Q: The target is a DUF6922 domain-containing protein from Chloroflexota.

Target sequence: MDTHLPESAYKYFWDINPAELDVAAHPRYVIERLLEYGDFPELRWLFARFSREEIVGALKRSRTLTLRSANFWSQIFDVSHRQVKCLSKRFQQTQNRIWQR

Starting nanobody, numbered sequentially along the chain: EVQLVESGGGLVQPGGSLRLSCAASGRTDRLYTMAWFRQAPGQEREFVAGIFVLADSLLYADSVRGRFTNSRDNSKNTLYLQMNSLRAEDTAVYYCAAVVRDLHFDPTSASEVDYWGQGTLVTVSS

A model of the two together, with the target as the first chain:
Amino acid sequence: MDTHLPESAYKYFWDINPAELDVAAHPRYVIERLLEYGDFPELRWLFARFSREEIVGALKRSRTLTLRSANFWSQIFDVSHRQVKCLSKRFQQTQNRIWQR
Amino acid sequence: EVQLVESGGGLVQPGGSLRLSCAASGRTDRLYTMAWFRQAPGQEREFVAGIFVLADSLLYADSVRGRFTNSRDNSKNTLYLQMNSLRAEDTAVYYCAAVVRDLHFDPTSASEVDYWGQGTLVTVSS
């Protein structure tokens, strides 16, 4: 299994040195970032590298996904909004103006 | 550019079955979603079933869950909709849809579709 990010993903990890990141040690961080920012090649890598369970787990626990991204992925994975932290009533009330119809 | 061609529509009695096909061609290497929508006379297009290609995730409208099955062949260029236990309210023009441009919009919204097929008519009549 890959232990390093693909080079095409480096631009999404501005807060660290992405070439030194151990993907196996920080799966949630990697998954969250790519669900929010990844384009087709990075998402293809993501879904090949991590199990559905790992990706859904990161989705549910994330505090950093935008409401738009969290809503999208919850629908893709058929996950209840109640199970997704970013889609909680309290969080939604704070971010209400971001949501699109 | 993506081209979508539907087939398999027809006239069927209530309780019957039909299988719709959608052949995709052109620039299909970056498809995020393929889906079926339907439109009855006087109604807006409504989501029926979809697949998020990268994760093989299947989505269904509540009205068809358990009766319709969405699938893609091994080539991943053809989307199928197996429709069982058909009812009169399933009568509509069925459209194949593809999303290639963007993510993070409502995957069930017709307004986010990039490419539409021509439609195939399904009539369920006793």
């Amino acid at each position: 299994m890959d232990t390093h990010l693909p080079e095409s993903a480096y631009k999404y990890f501005w807060d660290i040195n992405p070439a030194e990141l151990d993907v196996a040690a920080h799966p949630r961080y990697v998954i969250e970032r790519l669900l929010e920012y990844g384009d087709f090649p990075e998402l293809r890598w993501l879904f090949a590298r991590f199990s559905r369970e790992e990706i859904v787990g990161a989705l549910k626990r994330s505090r950093t996904l935008t409401l738009r991204s969290a809503n999208f992925w919850s629908q893709i994975f058929d996950v209840s909004h109640r199970q997704v932290k970013c889609l909680s009533k309290r969080f939604q009330q704070t971010q209400n103006r971001i949501w699109q119809r | 550019e993506v081209q979508l061609v539907e087939s398999g529509g027809g006239l069927v009695q209530p309780g019957g079955s039909l299988r719709l096909s959608c052949a995709a061609s052109g620039r299909t290497d970056r498809l995020y979603t393929m889906a079926w929508f339907r439109q009855a006379p006087g109604q807006e297009r409504e989501f029926v079933a979809g697949i998020f290609v990268l994760a093989d995730s299947l989505l269904y409208a509540d009205s068809v869950r358990g009766r319709f099955t969405n699938s893609r062949d091994n080539s991943k260029n053809t989307l199928y909709l197996q429709m069982n236990s058909l009812r009169a309210e399933d009568t509509a023009v069925y459209y194949c849809a593809a999303v290639v441009r963007d993510l993070h919009f409502d995957p069930t919204s017709a307004s986010e579709v990039d490419y539409w097929g021509q439609g195939t008519l399904v009539t369920v009549s006793s």

All structures and binding effects here are model predictions, and none is an experimental finding.

State whether the binder mutation F105T is favourable or unfavourable for binding.

A: Unfavourable, by prediction, so the starting design remains the current lead. F105, in CDR3, only grazes the target's R68 and F72, and threonine does the same. These contacts don't explain the loss, though the larger ring may help support the loop.

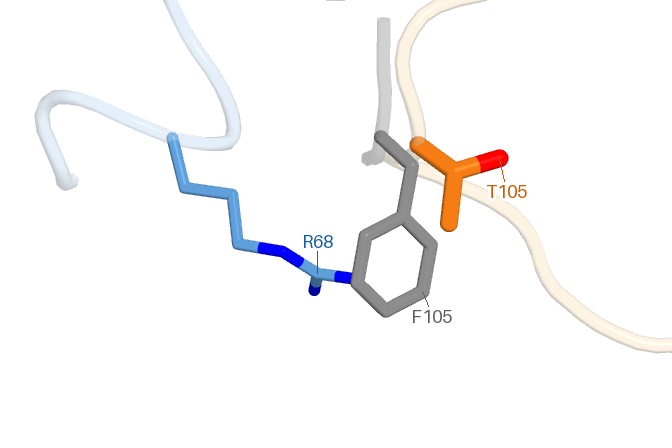
F105T near the target's R68, with the old side chain in gray, the new one in orange and target residues in blue. Each close-up shows one of several predicted models, with close polar atoms joined by dashes; some don't hold up in repeat predictions, and the text doesn't count them.

Q: Does H104S leave binding unchanged?

A: No, predicted binding goes down sharply. H104, also in CDR3, rests against the target's R68 and S69, whereas serine makes only glancing contact with R68 and F72. Serine is still polar, but it probably cannot fill the space the histidine ring occupies.

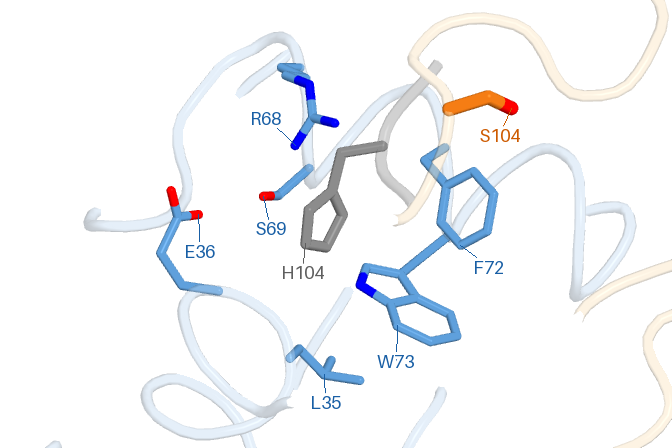
H104S with target residues L35, E36, R68, S69, F72 and W73.

Q: Assume F52I were introduced. Is binding to the target predicted to drop?

A: Yes, it is predicted to drop steeply. F52, in CDR2, sits against a hydrophobic cluster formed by the target's F47, F72, W73 and I76. With isoleucine, the model cannot place the binder reliably. A flat ring may suit these largely aromatic neighbours in a way that a shorter, branched chain cannot.

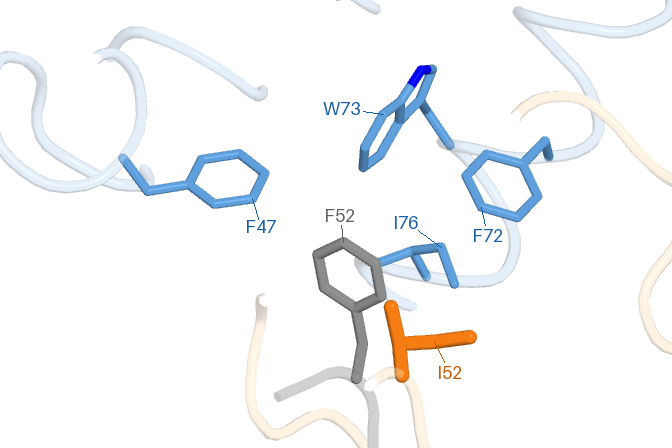
F52I with target residues F47, F72, W73 and I76.

Q: State whether L54Y is favourable or unfavourable.

A: Strongly unfavourable in the prediction. L54, in CDR2, nestles among F40, L43, R44 and F47 on a target helix. The tyrosine design yields no trustworthy binding arrangement, so its contacts are unknown. The site may be shaped closely around leucine, with little room for a ring and hydroxyl.

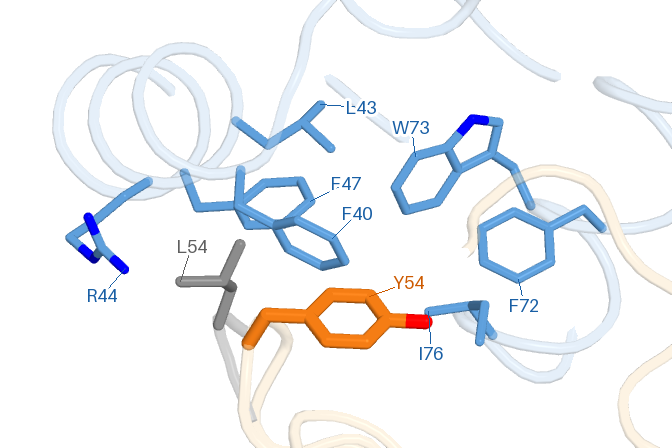
L54Y with target residues including F40, L43, R44 and F47.

Q: Does Y32L leave binding unchanged?

A: No, modelled binding goes down. Y32, in CDR1, lies against the target's F40 and hydrogen-bonds to both D39 and the F40 backbone. Leucine keeps the nonpolar contact, but its side chain cannot form hydrogen bonds, which plausibly accounts for the loss. The binder's L103 also leaves target W73, while binder R65 gains a salt bridge to target D78.

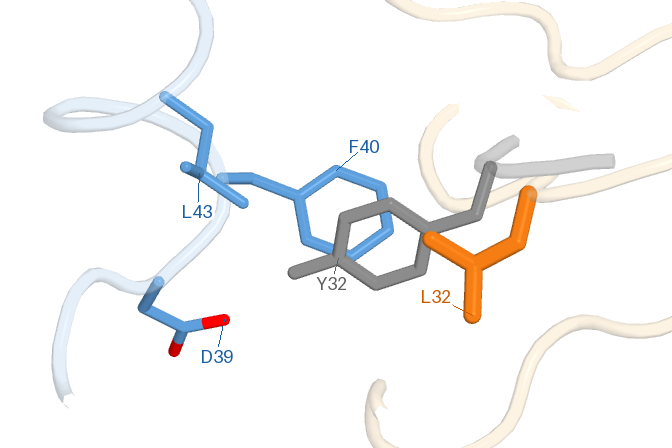
Y32L with target residues D39, F40 and L43.

Q: Assume S57I were introduced. Is binding predicted to drop?

A: Yes, a drop is predicted. S57, in CDR2, touches the target's I76, and isoleucine extends that contact to F77. However, the binder's L54 loses its contact with target F47, which suggests that extra bulk here disturbs the packing of the loop.

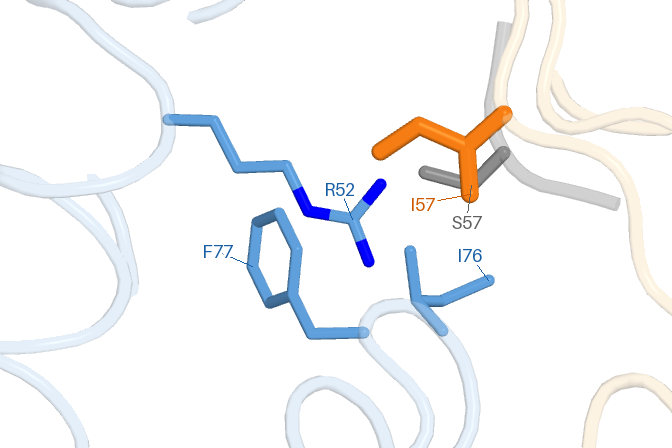
S57I with target residues R52, I76 and F77.

Q: State whether D106G is favourable or unfavourable.

A: It is predicted to be very unfavourable. D106, in CDR3, only brushes the target's Q75, and glycine brushes Q75 and F72. Over in CDR1, R30 stops packing against target F40 and Y32 loses its bond to that residue's backbone. Glycine may loosen CDR3 enough to alter how the whole binder sits.

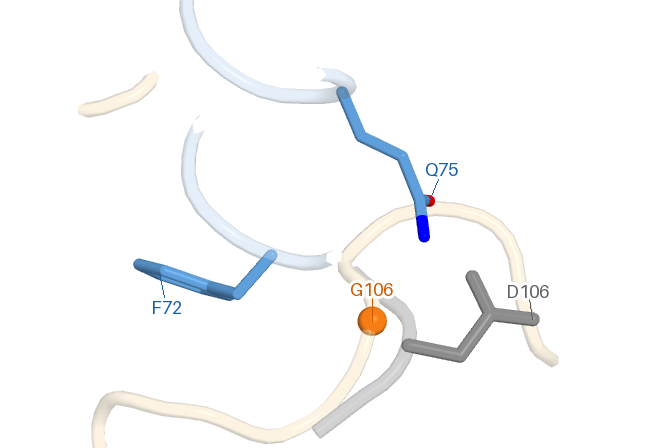
D106G with target residues F72 and Q75.

Q: Does A55V leave binding unchanged?

A: No, computed binding falls a long way. Alanine and valine both contact the target's F47 from this CDR2 position. Elsewhere, binder D106 gains a hydrogen bond to target Q75, and binder L103 loses target W73. The fit may be so close that two added methyl groups push the interface out of place.

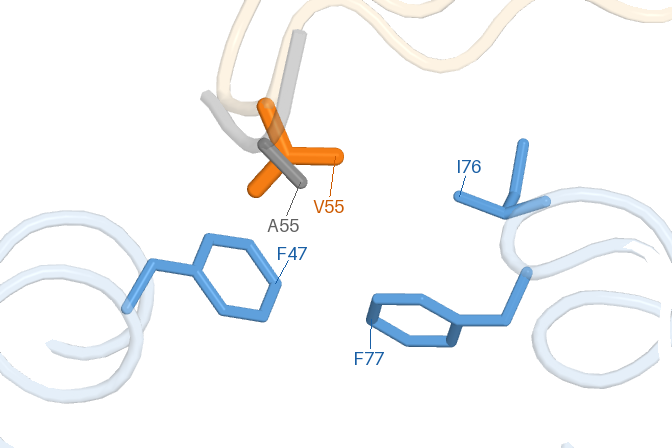
A55V with target residues F47, I76 and F77.

Q: Assume L31Y were introduced. Is binding predicted to drop?

A: Yes, it is expected to drop. Either residue scarcely reaches the target's F40, but the CDR1 neighbours are affected: R30 loses its packing against F40, and Y32 its bond to the F40 backbone. Binder L103 also parts from target W73, though binder R65 pairs with target D78. The larger ring may reshape CDR1.

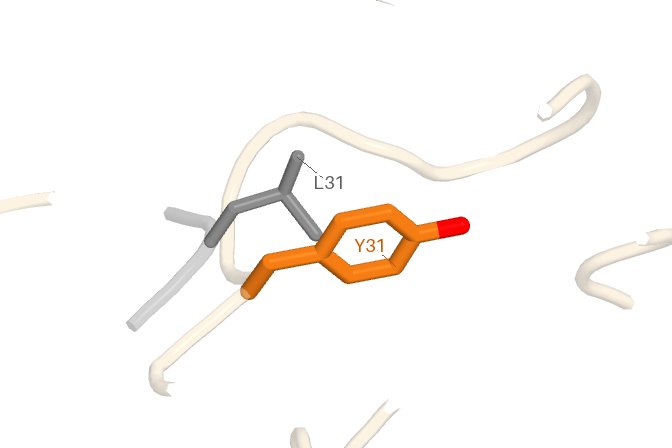
L31Y, with no target residue close enough to be drawn.

Q: State whether A55R is favourable or unfavourable.

A: Highly unfavourable, according to the model. The binder adopts a different pose, and the contact between position 55 and the target's F47 is gone. Arginine instead hydrogen-bonds to the backbone of target L35, E36 and G38 and lies against Y37 and G38. Together with valine, this suggests the original pose has room only for a small residue.

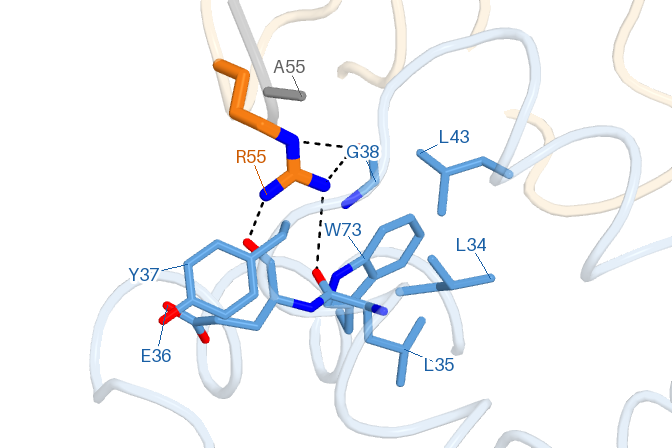
A55R with target residues including L35, E36, Y37 and G38, the old binder laid onto the new pose.

Q: Does R30K leave binding unchanged?

A: No, predicted binding goes down markedly. R30, in CDR1, forms a salt bridge with the target's D39 and leans on F40, while lysine hardly meets either. The charge is the same, so arginine's reach and flat guanidinium group probably matter. Binder R65 and D106 gain polar links to target D78 and Q75 respectively, and binder L103 loses target W73.

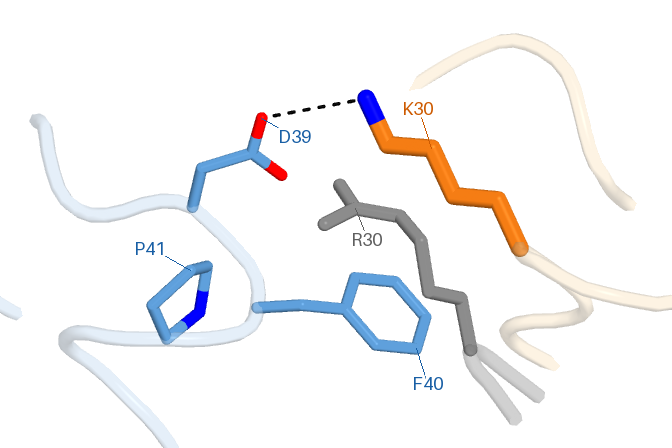
R30K with target residues D39, F40 and P41.

Q: Assume L54V were introduced. Is binding predicted to drop?

A: Yes, the predicted drop is large. Valine still touches the target's F40, L43, R44 and F47, but binder R30 loses F40, Y32 loses its bond to the F40 backbone, and L103 loses W73. The shorter chain may make the binder shift to reach the helix. With tyrosine also faring badly, leucine looks like the best-fitting size.

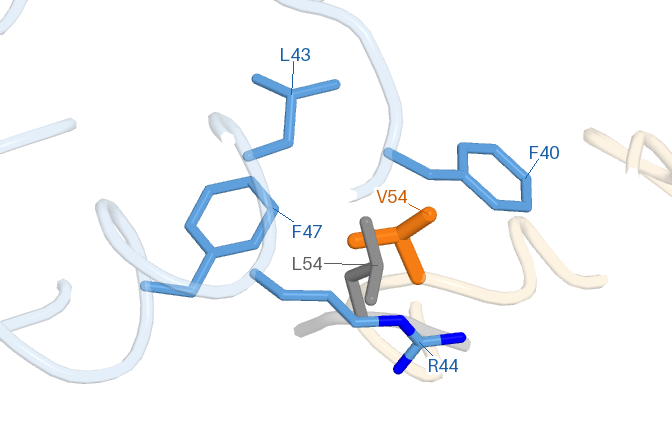
L54V with target residues F40, L43, R44 and F47.

Q: State whether S57A is favourable or unfavourable.

A: Neither; it looks neutral in the prediction, and the current lead keeps its serine. Alanine contacts the target's I76 just as serine does. The hydroxyl therefore seems dispensable, and the comparison with isoleucine suggests that small size is what counts.

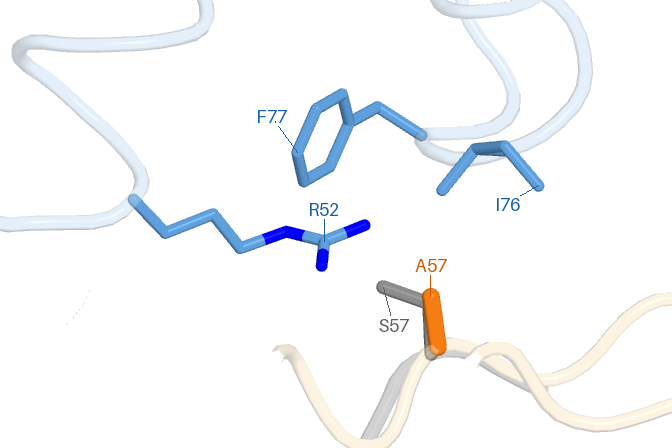
S57A with target residues R52, I76 and F77.

Q: Does T108S leave binding unchanged?

A: No, binding is modelled to go down. Neither side chain makes lasting contact with the target, so the effect is probably indirect, through the shape of CDR3. Binder Y32 trades its hydrogen bonds to target D39 and F40 for one to R44. Binder L54 also loses target L43, while binder L103 picks up F40.

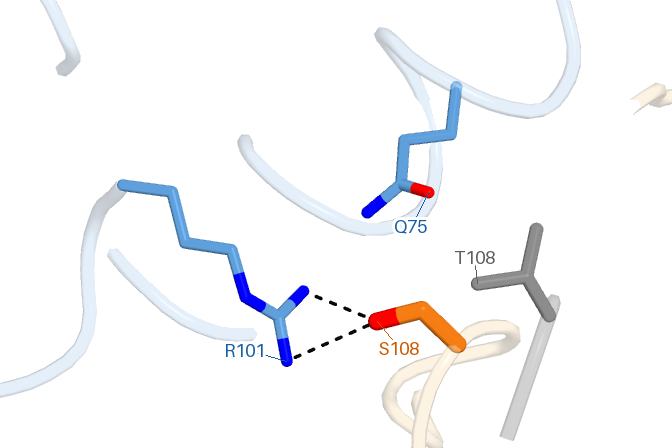
T108S with target residues Q75 and R101.

Q: Assume H104N were introduced. Is binding predicted to drop?

A: Yes, a severe drop is predicted. Asparagine stays against the target's R68, bonds to it through the backbone and hydrogen-bonds to S69, but it lacks histidine's packing against S69. As with serine, a smaller polar group seems a poor substitute for the ring, even when it can form hydrogen bonds.

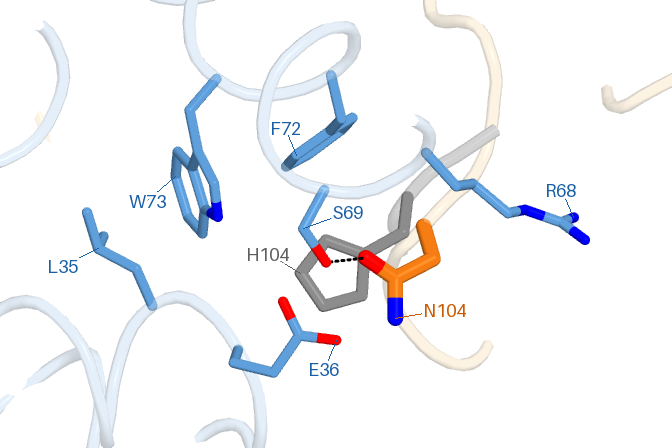
H104N with target residues L35, E36, R68, S69, F72 and W73.

Q: State whether L103I is favourable or unfavourable.

A: Favourable, by prediction, and this design becomes the current lead. Both side chains reach from CDR3 to the target's L43, F72 and W73, so the contacts alone don't explain the gain. Isoleucine branches closer to the backbone, which may fit this hydrophobic patch more snugly or steady the loop.

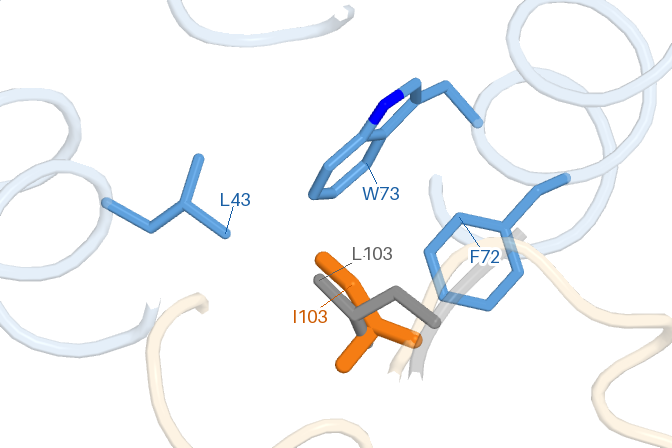
L103I with target residues L43, F72 and W73.

Q: Does D102H, added to that design, leave binding unchanged?

A: No, predicted binding goes up, and the current lead now carries both mutations. Aspartate and histidine alike only skim the target's R68 from CDR3. Binder R30 loses its salt bridge and Y32 its hydrogen bond to target D39, and binder P107 loses a contact with target F72. These changes don't account for the improvement, but they suggest the D39 links are not essential.

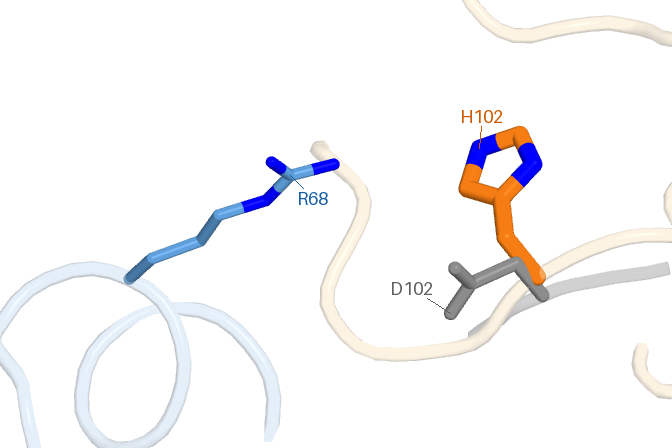
D102H with target residue R68.

Q: Assume F52M were introduced into the current lead. Is binding predicted to drop?

A: Yes, it is predicted to drop heavily. Methionine keeps the target's W73 and I76 but loses F47 and F72. New contacts from binder Y32, L59 and E112 to target D39, Q75 and R68, respectively, do not compensate. Like isoleucine, methionine is hydrophobic but has no ring, which points again to a need for an aromatic side chain.

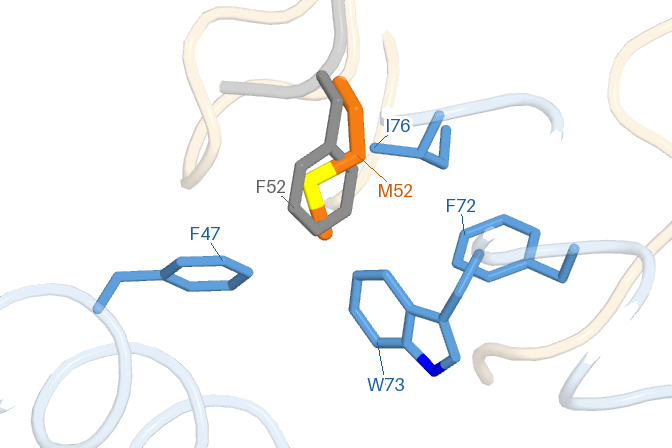
F52M with target residues F47, F72, W73 and I76.

Q: State whether L59K is favourable or unfavourable.

A: It is predicted to be unfavourable and is not kept. In the current lead, L59 of CDR2 rests on the target's I76. Lysine gives that up and only grazes Q75, although binder Y32 regains its hydrogen bond to target D39. A charged, flexible side chain is probably a poor partner for the nonpolar I76.

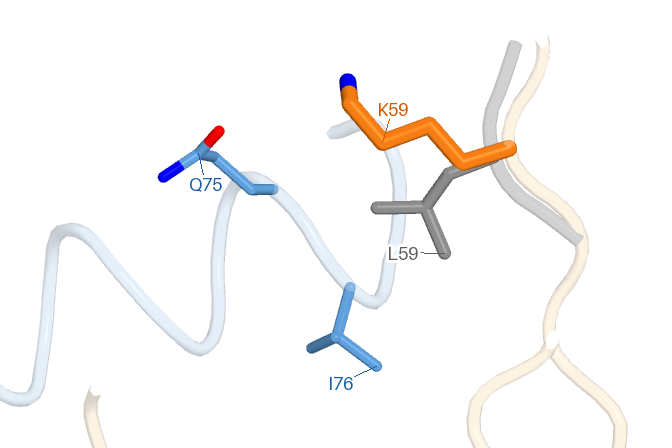
L59K with target residues Q75 and I76.

Q: Which design is best overall?

A: The one carrying D102H and L103I. It is predicted to bind better than the starting nanobody, and its interface is modelled with confidence.

Final sequence: EVQLVESGGGLVQPGGSLRLSCAASGRTDRLYTMAWFRQAPGQEREFVAGIFVLADSLLYADSVRGRFTNSRDNSKNTLYLQMNSLRAEDTAVYYCAAVVRHIHFDPTSASEVDYWGQGTLVTVSS

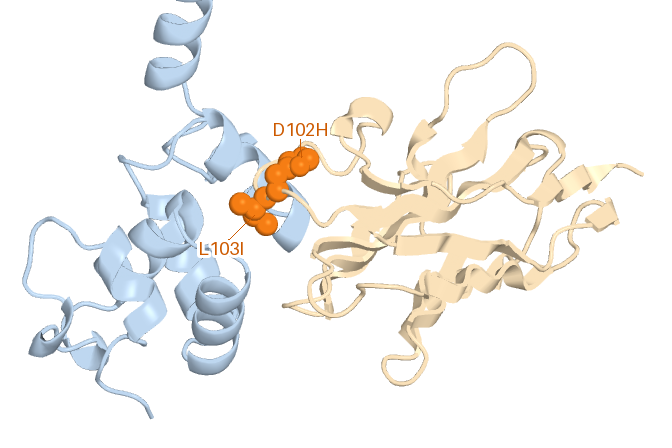
The final complex, with the target in pale blue, the binder in pale orange and the side chains that differ from the start as orange spheres.

Q: What does this target want from a binder?

A: The predictions favor closely fitted hydrophobic side chains against the target's helical surface of F40, L43, F47, F72, W73 and I76. On the binder, that means phenylalanine at 52, leucine at 54 and isoleucine at 103, with leucine at 59 covering target I76. Position 55 does best as alanine, and 57 as serine or alanine.

Histidine is favored at binder position 104. In the final model it packs against the target's E36, R68, S69, F72 and W73, and hydrogen-bonds to S69, W73 and the L35 backbone, with a further backbone bond to R68. In CDR1, R30 and Y32 are preferred, and both stay against target F40 even without their links to D39. Histidine is favored over aspartate at 102, for reasons that remain unclear.

The predictions argue against losing the rings at binder positions 52 and 104, resizing 54, adding bulk at 55 or 57, and placing lysine at 30 or 59. They also favor keeping L31, F105, D106 and T108, which make little or no target contact in the starting design but may hold the binding loops in shape.